# Antibody Fv mutations against a bacterial HEAT repeat domain-containing protein

Target sequence: MKQSKQPEGLISVLLDSTAEFGDRHDAAMDLAAYDEPAAEQALLRIALDMSSDGELADEAGHSLWETWRRKGRHDADLVARMHPEARKFFEKPSLS

Starting Fv, numbered sequentially along each chain: VH: EVQLVESGGGLVKPGGSLKLSCAASGFTFSDLNMSWVRQTPEKRLEWVAMIRHDGSKKYYPDSVKGRFTISRDNAKNTLYLQMSSLRSEDTAMYYCAREKFSGTLGYWGQGTLVTVSS VL: DIQMTQSPASQSASLGESVTITCLASQTIGLFVAWYQQKPGKSPQLLIYATSLLVDGVPSRFSGSGSGTKFSFKISSLQAEDFVSYYCQQSLLNPLTFGGGTKLEIK

The two are predicted to dock like this:
Amino acid sequence: MKQSKQPEGLISVLLDSTAEFGDRHDAAMDLAAYDEPAAEQALLRIALDMSSDGELADEAGHSLWETWRRKGRHDADLVARMHPEARKFFEKPSLS
Amino acid sequence: EVQLVESGGGLVKPGGSLKLSCAASGFTFSDLNMSWVRQTPEKRLEWVAMIRHDGSKKYYPDSVKGRFTISRDNAKNTLYLQMSSLRSEDTAMYYCAREKFSGTLGYWGQGTLVTVSS
Amino acid sequence: DIQMTQSPASQSASLGESVTITCLASQTIGLFVAWYQQKPGKSPQLLIYATSLLVDGVPSRFSGSGSGTKFSFKISSLQAEDFVSYYCQQSLLNPLTFGGGTKLEIK
């Protein structure tokens, strides 16, 4: 594996408000593959921000939902505070 | 080169009003969230307003809510802070600031001083 | 609102020493603390975001750590230009809030 700085590079792009939107969106999607706490926290930062672009909040929420499902994580208080486009993934029945 | 230049500060009596302006250049102003932050004579920093890049959302702490209004004119690359019902505790250096990383302020102007004299 | 309690309010140190500044958040904020430097007569400048990520161009002698509610900012090998003021800021939720500041003074 040649990602000596991942997920730090993806986190930096996602959090960078001056980065190209497509790059930020791709970073939100790609971070779902990482179990590092910093990756989850970056997704959460976007998901909790009511000023986020709706498409970015949607992708961050989806990736966060995948991460939490994989880790068995649940946090109703955080879900309640999410941007609506992110929160929707946690209000739907999971595929069982 | 990113530049943020505040203006409109001055002396004002309690209960008075003042409108601050911030001229932005060197970046695409309409792409980025903007904030006003003040620094009191005691050197405390307080975030007093934030506005989304498209103007659709505005946020204030309770200390100024109802008295201050942030606005932006993206055609003129200008950020504003309308202050009313001013109090002595509003005396501060007022900075215009631009978001860099989510929730952080990467670029700040030089500030404009507001003095509310009793 | 999330309160940030920064300590110490002032700190004396000598060139070449290391110092640590602490911020406590009134509720969990994950990794979302930022650190600013303010030189006399100037506006604050962002040094660190997301607890430990350095802004491009910030010297590596600056570092940050912590999580949840307790965060630390460290300057190793203090240089003359470092004896200025520093502020933490929680960057998770509006309204964004700052610590009370730390003035670093040369001994």
């Amino acid at each position: 594996m040649k990602q000596s700085k991942q997920p730090e590079g993806l986190i930096s792009v996602l959090l960078d408000s001056t980065a190209e939107f497509g790059d930020r969106h791709d970073a939100a999607m790609d971070l779902a593959a990482y179990d590092e706490p910093a990756a989850e926290q970056a997704l959460l930062r976007i998901a909790l921000d009511m000023s986020s672009d709706g498409e970015l909040a949607d992708e961050a929420g989806h990736s966060l939902w995948e991460t939490w499902r994989r880790k068995g994580r649940h946090d109703a208080d955080l879900v309640a505070r999410m941007h609506p486009e992110a929160r929707k993934f946690f209000e739907k029945p999971s595929l069982s | 080169e990113v530049q943020l230049v505040e203006s409109g500060g001055g002396l004002v009596k309690p209960g008075g009003s003042l409108k601050l302006s911030c001229a932005a250049s060197g970046f695409t102003f309409s792409d980025l969230n903007m904030s006003w932050v003040r620094q009191t004579p005691e050197k405390r920093l307080e975030w007093v307003a934030m506005i989304r890049h498209d103007g659709s959302k505005k946020y204030y702490p309770d200390s100024v809510k109802g008295r201050f209004t942030i606005s932006r004119d993206n055609a003129k690359n200008t950020l504003y802070l309308q202050m009313s019902s001013l109090r002595s505790e509003d005396t501060a250096m007022y900075y215009c600031a631009r978001e860099k990383f989510s929730g952080t302020l990467g670029y700040w102007g030089q500030g404009t001083l507001v003095t509310v004299s009793s | 609102d999330i309160q940030m309690t920064q300590s110490p309010a002032s700190q004396s140190a000598s060139l070449g020493e290391s110092v640590t500044i602490t911020c406590l958040a009134s509720q969990t904020i994950g990794l979302f603390v930022a650190w600013y430097q303010q030189k006399p007569g100037k506006s604050p400048q962002l040094l660190i975001y997301a607890t430990s990520l350095l802004v491009d161009g910030v010297p590596s002698r600056f570092s940050g750590s912590g999580s949840g509610t307790k965060f630390s900012f460290k300057i190793s090998s203090l240089q003359a230009e470092d004896f200025v003021s520093y502020y933490c800021q929680q960057s998770l939720l509006n309204p964004l809030t700052f610590g009370g500041g730390t003035k670093l003074e040369i001994k």

All structures and outcomes here are computed, and none rests on a binding measurement.

## VH Y to W at position 59; VL A to G at position 50

What happens when CDR-H2 gains a larger ring and CDR-L2 loses a methyl group?

Result: The pair is expected to hurt greatly and is dropped. VH Y59 originally grazes target M50 and S51, and VL A50 grazes target L15. The mutant cannot be placed reliably, leaving the cause unclear.

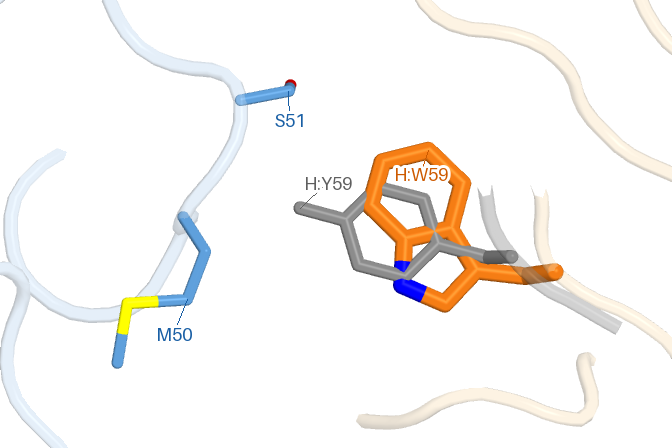
VH Y to W at position 59 near target M50 and S51, with the old side chain gray, the new orange and target residues blue. In every panel, a dashed line is a polar contact in that particular model; the text follows the consensus of the predictions, so the two can differ.

## VH S to A at position 102

Does this CDR-H3 hydroxyl matter?

Result: Alanine comes out far ahead in the prediction and becomes the current lead. It keeps the backbone hydrogen bond to target L15 and packing against target R45, losing serine's side-chain bond to L15. Elsewhere, VH K57 gains a hydrogen bond to the target M50 backbone. These changes hardly explain so large a gain.

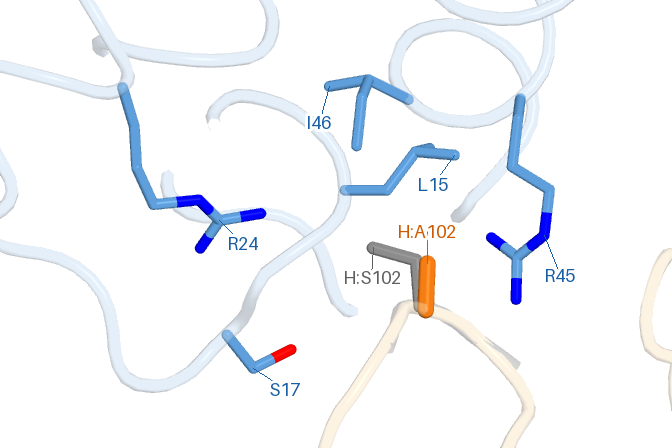
VH S to A at position 102, with target L15, S17 and R45.

## VL F to Y at position 32; VL L to P at position 53

How do a CDR-L1 hydroxyl and a CDR-L2 proline fare?

Result: The design falls far behind in the prediction and is discarded. In the current lead, VL F32 rests against target L15, Q41 and R45, and VL L53 against target E8. Crowding by the hydroxyl or loop strain from proline is conceivable, but no dependable pose emerges.

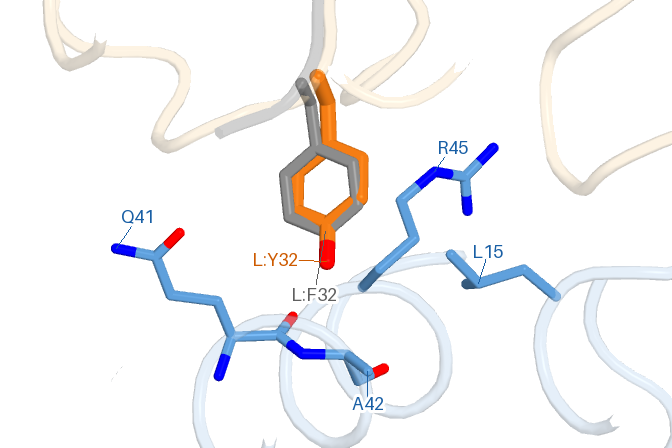
VL F to Y at position 32, with target L15, Q41 and R45.

## VH G to D at position 103; VL G to E at position 30

What if acids replace glycines in CDR-H3 and CDR-L1?

Result: They are expected to hurt badly, so both glycines stay. VH G103 only brushes target R45, and VL G30 target Q41. An acid might seem suited to R45, but the mutant's placement is too uncertain to show any pairing.

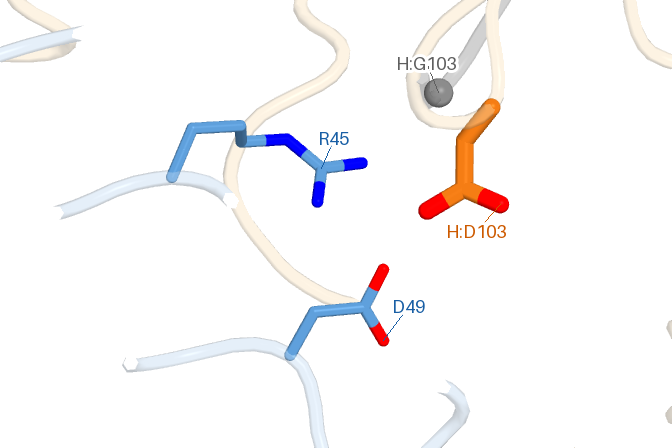
VH G to D at position 103, overlaid on the earlier design's pose, with target R45 and D49.

## VH K to I at position 57; VL L to I at position 31

What does isoleucine do in CDR-H2 and CDR-L1?

Result: The pair is expected to help and becomes the current lead. VH I57 trades lysine's hydrogen bond for packing against target M50 and S51, plausibly suiting the nonpolar methionine. VL I31 preserves leucine's packing on target A38 and Q41 and its backbone bond to Q41. VL L53 also reaches target S12. Neither mutation can be credited alone.

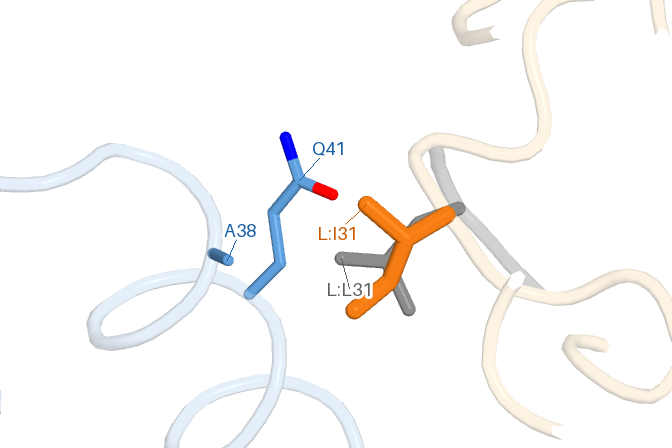
VL L to I at position 31, with target A38 and Q41.

## VL I to T at position 31; VL L to N at position 53

How do polar side chains fare in CDR-L1 and CDR-L2?

Result: The prediction puts them far behind, and neither is kept. VL T31 loses target A38 and the bond to Q41, which it now only skims. VL N53 leaves target E8 and S12, while VH I57 loses target M50. Reduced nonpolar packing may contribute.

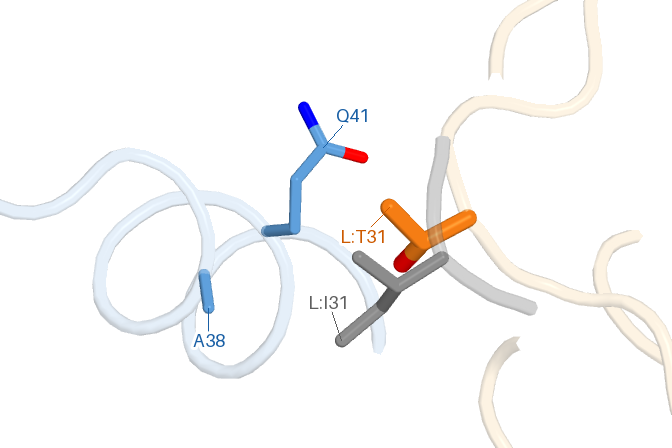
VL I to T at position 31, with target A38 and Q41.

## VH D to S at position 31; VL G to Y at position 30

What follows from removing a CDR-H1 charge and adding a CDR-L1 ring?

Result: This design comes out ahead in the prediction and takes over as the current lead. VH position 31 has no stable target contact either way. VL Y30 lies against target Q41 and L44, where glycine only grazed Q41. Covering that leucine is a plausible benefit, though the VH mutation may contribute.

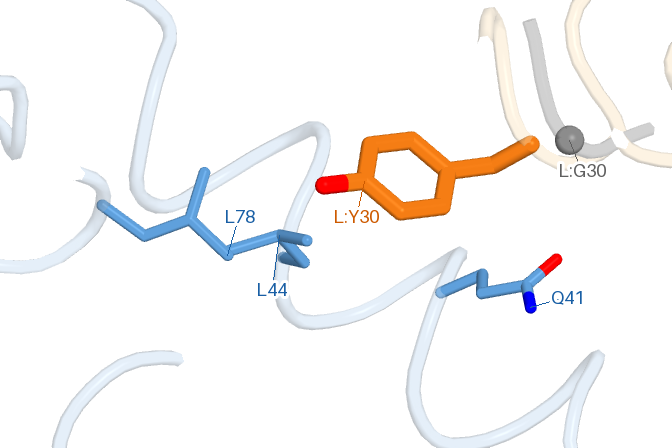
VL G to Y at position 30, with target Q41, L44 and L78.

## VH G to R at position 103

How does a positive charge fare in CDR-H3?

Result: Arginine is expected to hurt, so glycine remains. VH R103 packs against target R45, bringing like charges together. VH A102 gains contacts, but VH F101 loses target L15 and VL Y49 its packing on target S12. Since aspartate also fared poorly here, albeit in a pair, bulk may matter alongside repulsion.

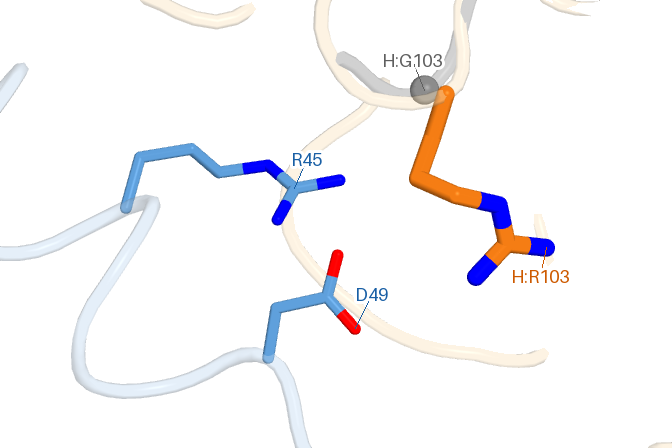
VH G to R at position 103, with target R45 and D49.

## VH E to Q at position 99; VL Y to D at position 30

What if CDR-H3 loses an acid and CDR-L1 gains one?

Result: The design lands far behind in the prediction and is dropped. VH Q99 still touches target S17 but lacks glutamate's hydrogen bond. VL D30 keeps target Q41 and loses L44. The binder also shifts position, making the effects hard to separate.

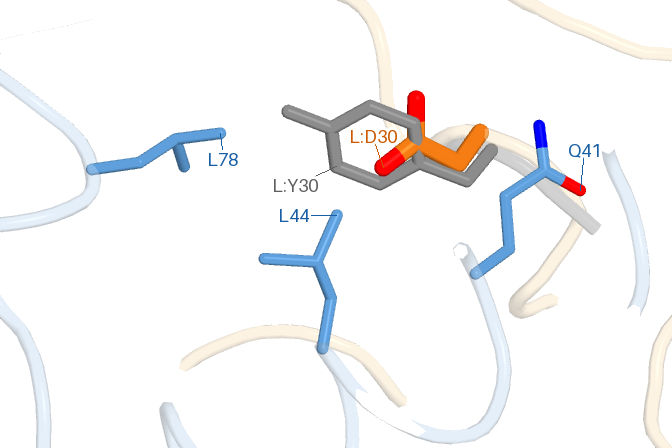
VL Y to D at position 30, with target Q41, L44 and L78.

## VL L to G at position 53

Does this CDR-L2 side chain matter?

Result: The prediction is essentially unchanged, and the current lead stays. Glycine gives up leucine's contact with target E8, while VH K100 gains a backbone hydrogen bond to target S17. The E8 contact appears dispensable.

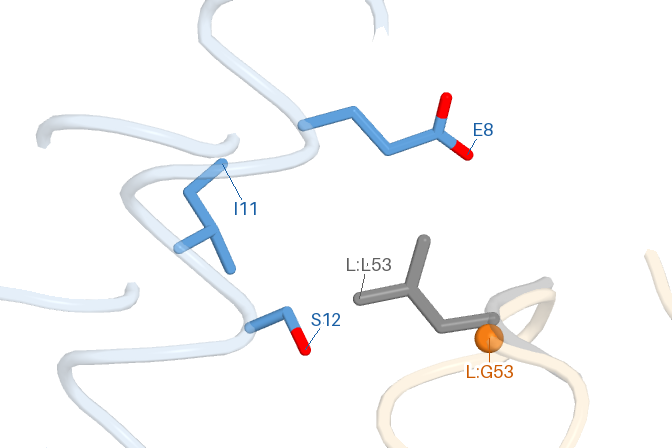
VL L to G at position 53, with target E8, I11 and S12.

## VL Y to N at position 30; VL L to Y at position 53

What if tyrosine leaves CDR-L1 and appears in CDR-L2?

Result: The exchange is expected to hurt and is not adopted. VL N30 retains target Q41 but loses L44. VL Y53 extends beyond target E8 to I11 and S12, while VL Y49 stops packing on S12. The broader contact may not compensate for uncovering L44.

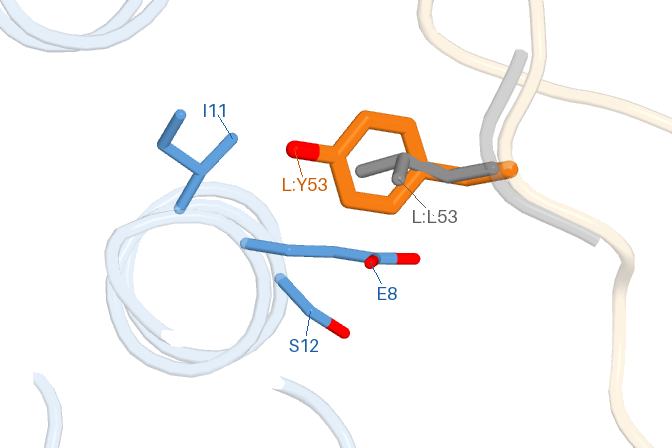
VL L to Y at position 53, with target E8, I11 and S12.

## VL V to L at position 55; VL N to Y at position 94

What do larger residues do in CDR-L2 and CDR-L3?

Result: They come out about level in the prediction and are not kept. Neither original residue touches the target consistently, nor does VL L55. VL Y94 merely brushes target D49, apparently adding little.

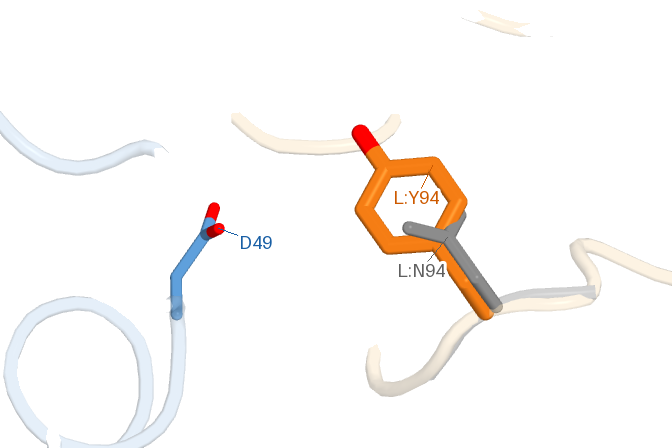
VL N to Y at position 94, with target D49.

## VH K to S at position 100; VL L to F at position 53

How do a smaller CDR-H3 residue and an aromatic CDR-L2 residue combine?

Result: Little change is expected, so the current lead stands. VH S100 loses lysine's salt bridge to target D16 and hydrogen bond to T18, but still bonds to S17 through its backbone. VL F53 adds target I11 and S12, while VL Y49 loses packing on S12. The effects may be small or may cancel.

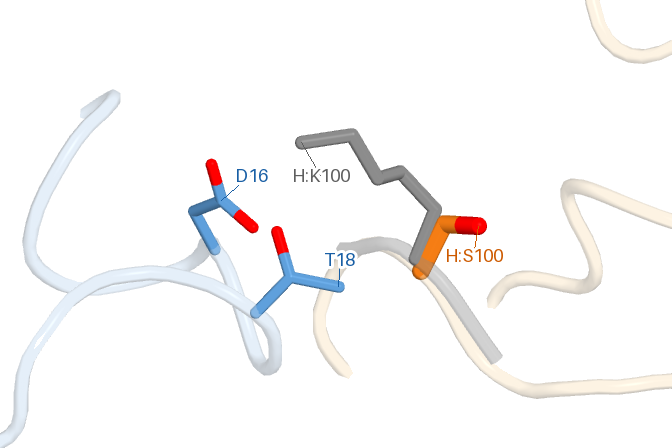
VH K to S at position 100, with target D16 and T18.

## VH K to D at position 100; VH F to Y at position 101

What do a charge reversal and an added hydroxyl do in CDR-H3?

Result: The prediction is roughly a tie, and neither is adopted. VH D100 loses the salt bridge but keeps the backbone bond to target S17 and packs on T18. VH Y101 covers target L15 and D16 as phenylalanine did. Elsewhere, VH N33 gains a hydrogen bond to target S51, VH E99 leaves target S17 and nears the like-charged D49, and VL Y49 loses its bond to target S12. The salt bridge seems optional.

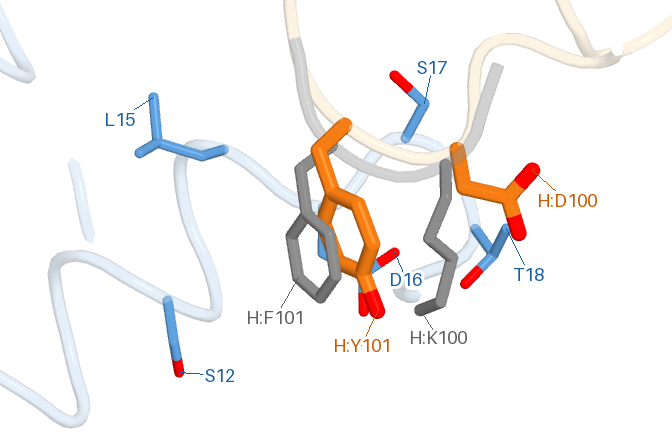
VH K to D at position 100 and F to Y at position 101, with target L15, D16, S17 and T18.

## VH A to S at position 102

What happens when serine returns to this CDR-H3 position?

Result: It is expected neither to help nor to hurt appreciably, and alanine stays. Serine restores its side-chain bond to the target L15 backbone and keeps alanine's contacts. Alanine's earlier advantage may therefore depend on the surrounding sequence.

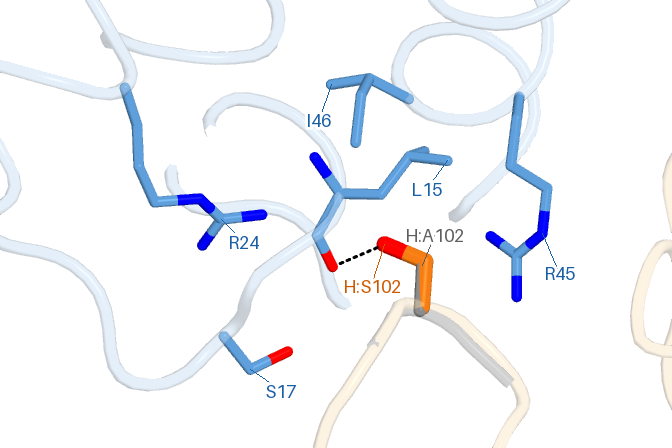
VH A to S at position 102, with target L15, S17 and R45.

## VH L to I at position 32; VL S to L at position 91

How do new aliphatic shapes fare in CDR-H1 and CDR-L3?

Result: The pair comes out behind in the prediction and is set aside. VH I32 keeps target T18 but loses S17. VL L91 retains the backbone bond to target R45, adding bulk without new contacts, and VL Y49 loses packing on target S12. Either mutation could fit poorly.

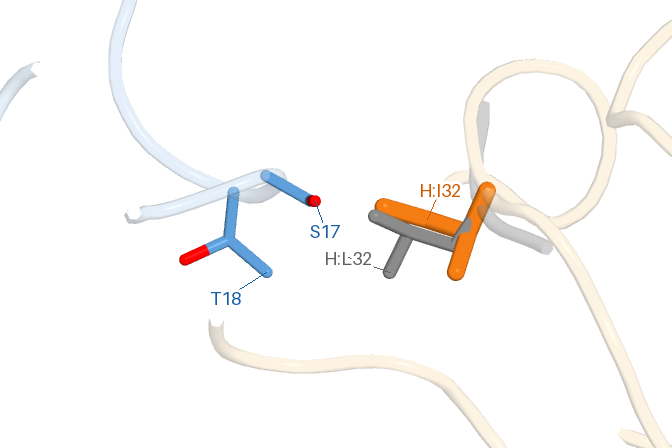
VH L to I at position 32, with target S17 and T18.

## VL L to V at position 53

What does a shorter, branched side chain do in CDR-L2?

Result: Valine is expected to hurt, so leucine stays. It loses target E8 and only grazes S12, while VL Y49 stops packing on S12. Glycine also loses E8 without penalty, so branching near the backbone may be the problem.

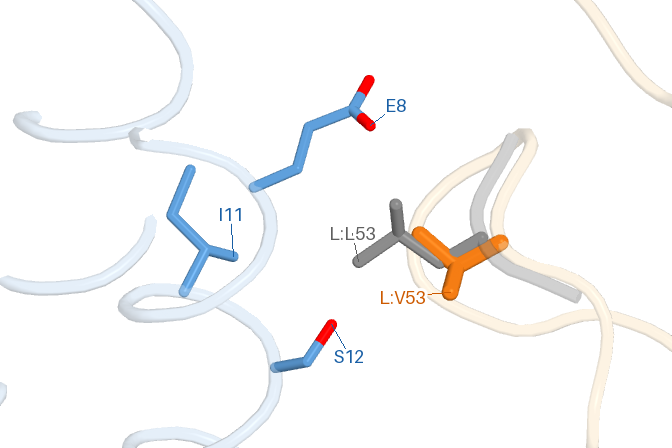
VL L to V at position 53, with target E8, I11 and S12.

## VH R to T at position 52

Does this CDR-H2 arginine matter?

Result: Threonine finishes about even in the prediction and is not kept. It still packs against target S51 but lacks arginine's hydrogen bond to that residue's backbone, suggesting the bond contributes little.

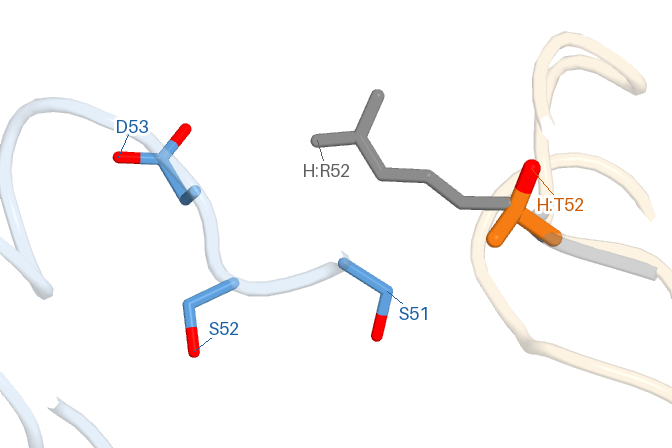
VH R to T at position 52, with target S51, S52 and D53.

## The final design

The best design carries VH S31, I57 and A102 with VL Y30 and I31. It comes out far ahead of the start in the prediction, with a confidently modelled interface.

Final sequence: VH: EVQLVESGGGLVKPGGSLKLSCAASGFTFSSLNMSWVRQTPEKRLEWVAMIRHDGSIKYYPDSVKGRFTISRDNAKNTLYLQMSSLRSEDTAMYYCAREKFAGTLGYWGQGTLVTVSS VL: DIQMTQSPASQSASLGESVTITCLASQTIYIFVAWYQQKPGKSPQLLIYATSLLVDGVPSRFSGSGSGTKFSFKISSLQAEDFVSYYCQQSLLNPLTFGGGTKLEIK

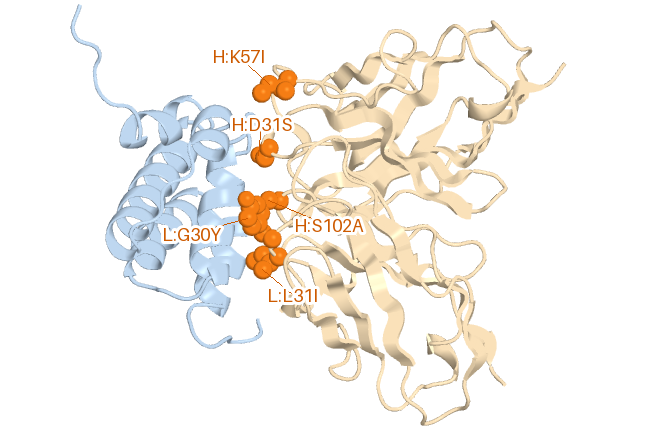
The final complex, with the target pale blue, the binder pale orange and side chains differing from the start as orange spheres.

## What this target wants

The predictions favor a CDR-H3 whose backbone, at VH positions 100 and 102, hydrogen-bonds to target S17 and L15. They favor an aromatic ring at VH position 101, alanine or serine at 102 and glycine at 103. VH L32 and E99 support this patch at target S17.

Along the target helix from A38 to R45, they favor the nonpolar surfaces of VL Y30, I31 and F32, with a small VL S91 bonding to R45 through its backbone. VH I57 covers target M50, and framework VL Y49 meets target S12. Most of these preferences come from paired mutations and remain tentative.

The salt bridge from VH K100 and the hydrogen bond from VH R52 appear optional. The predictions argue against arginine at VH position 103 and valine at VL position 53. Less certainly, they disfavor acidic or small polar residues at VL position 30, threonine at VL position 31, and proline or asparagine at VL position 53.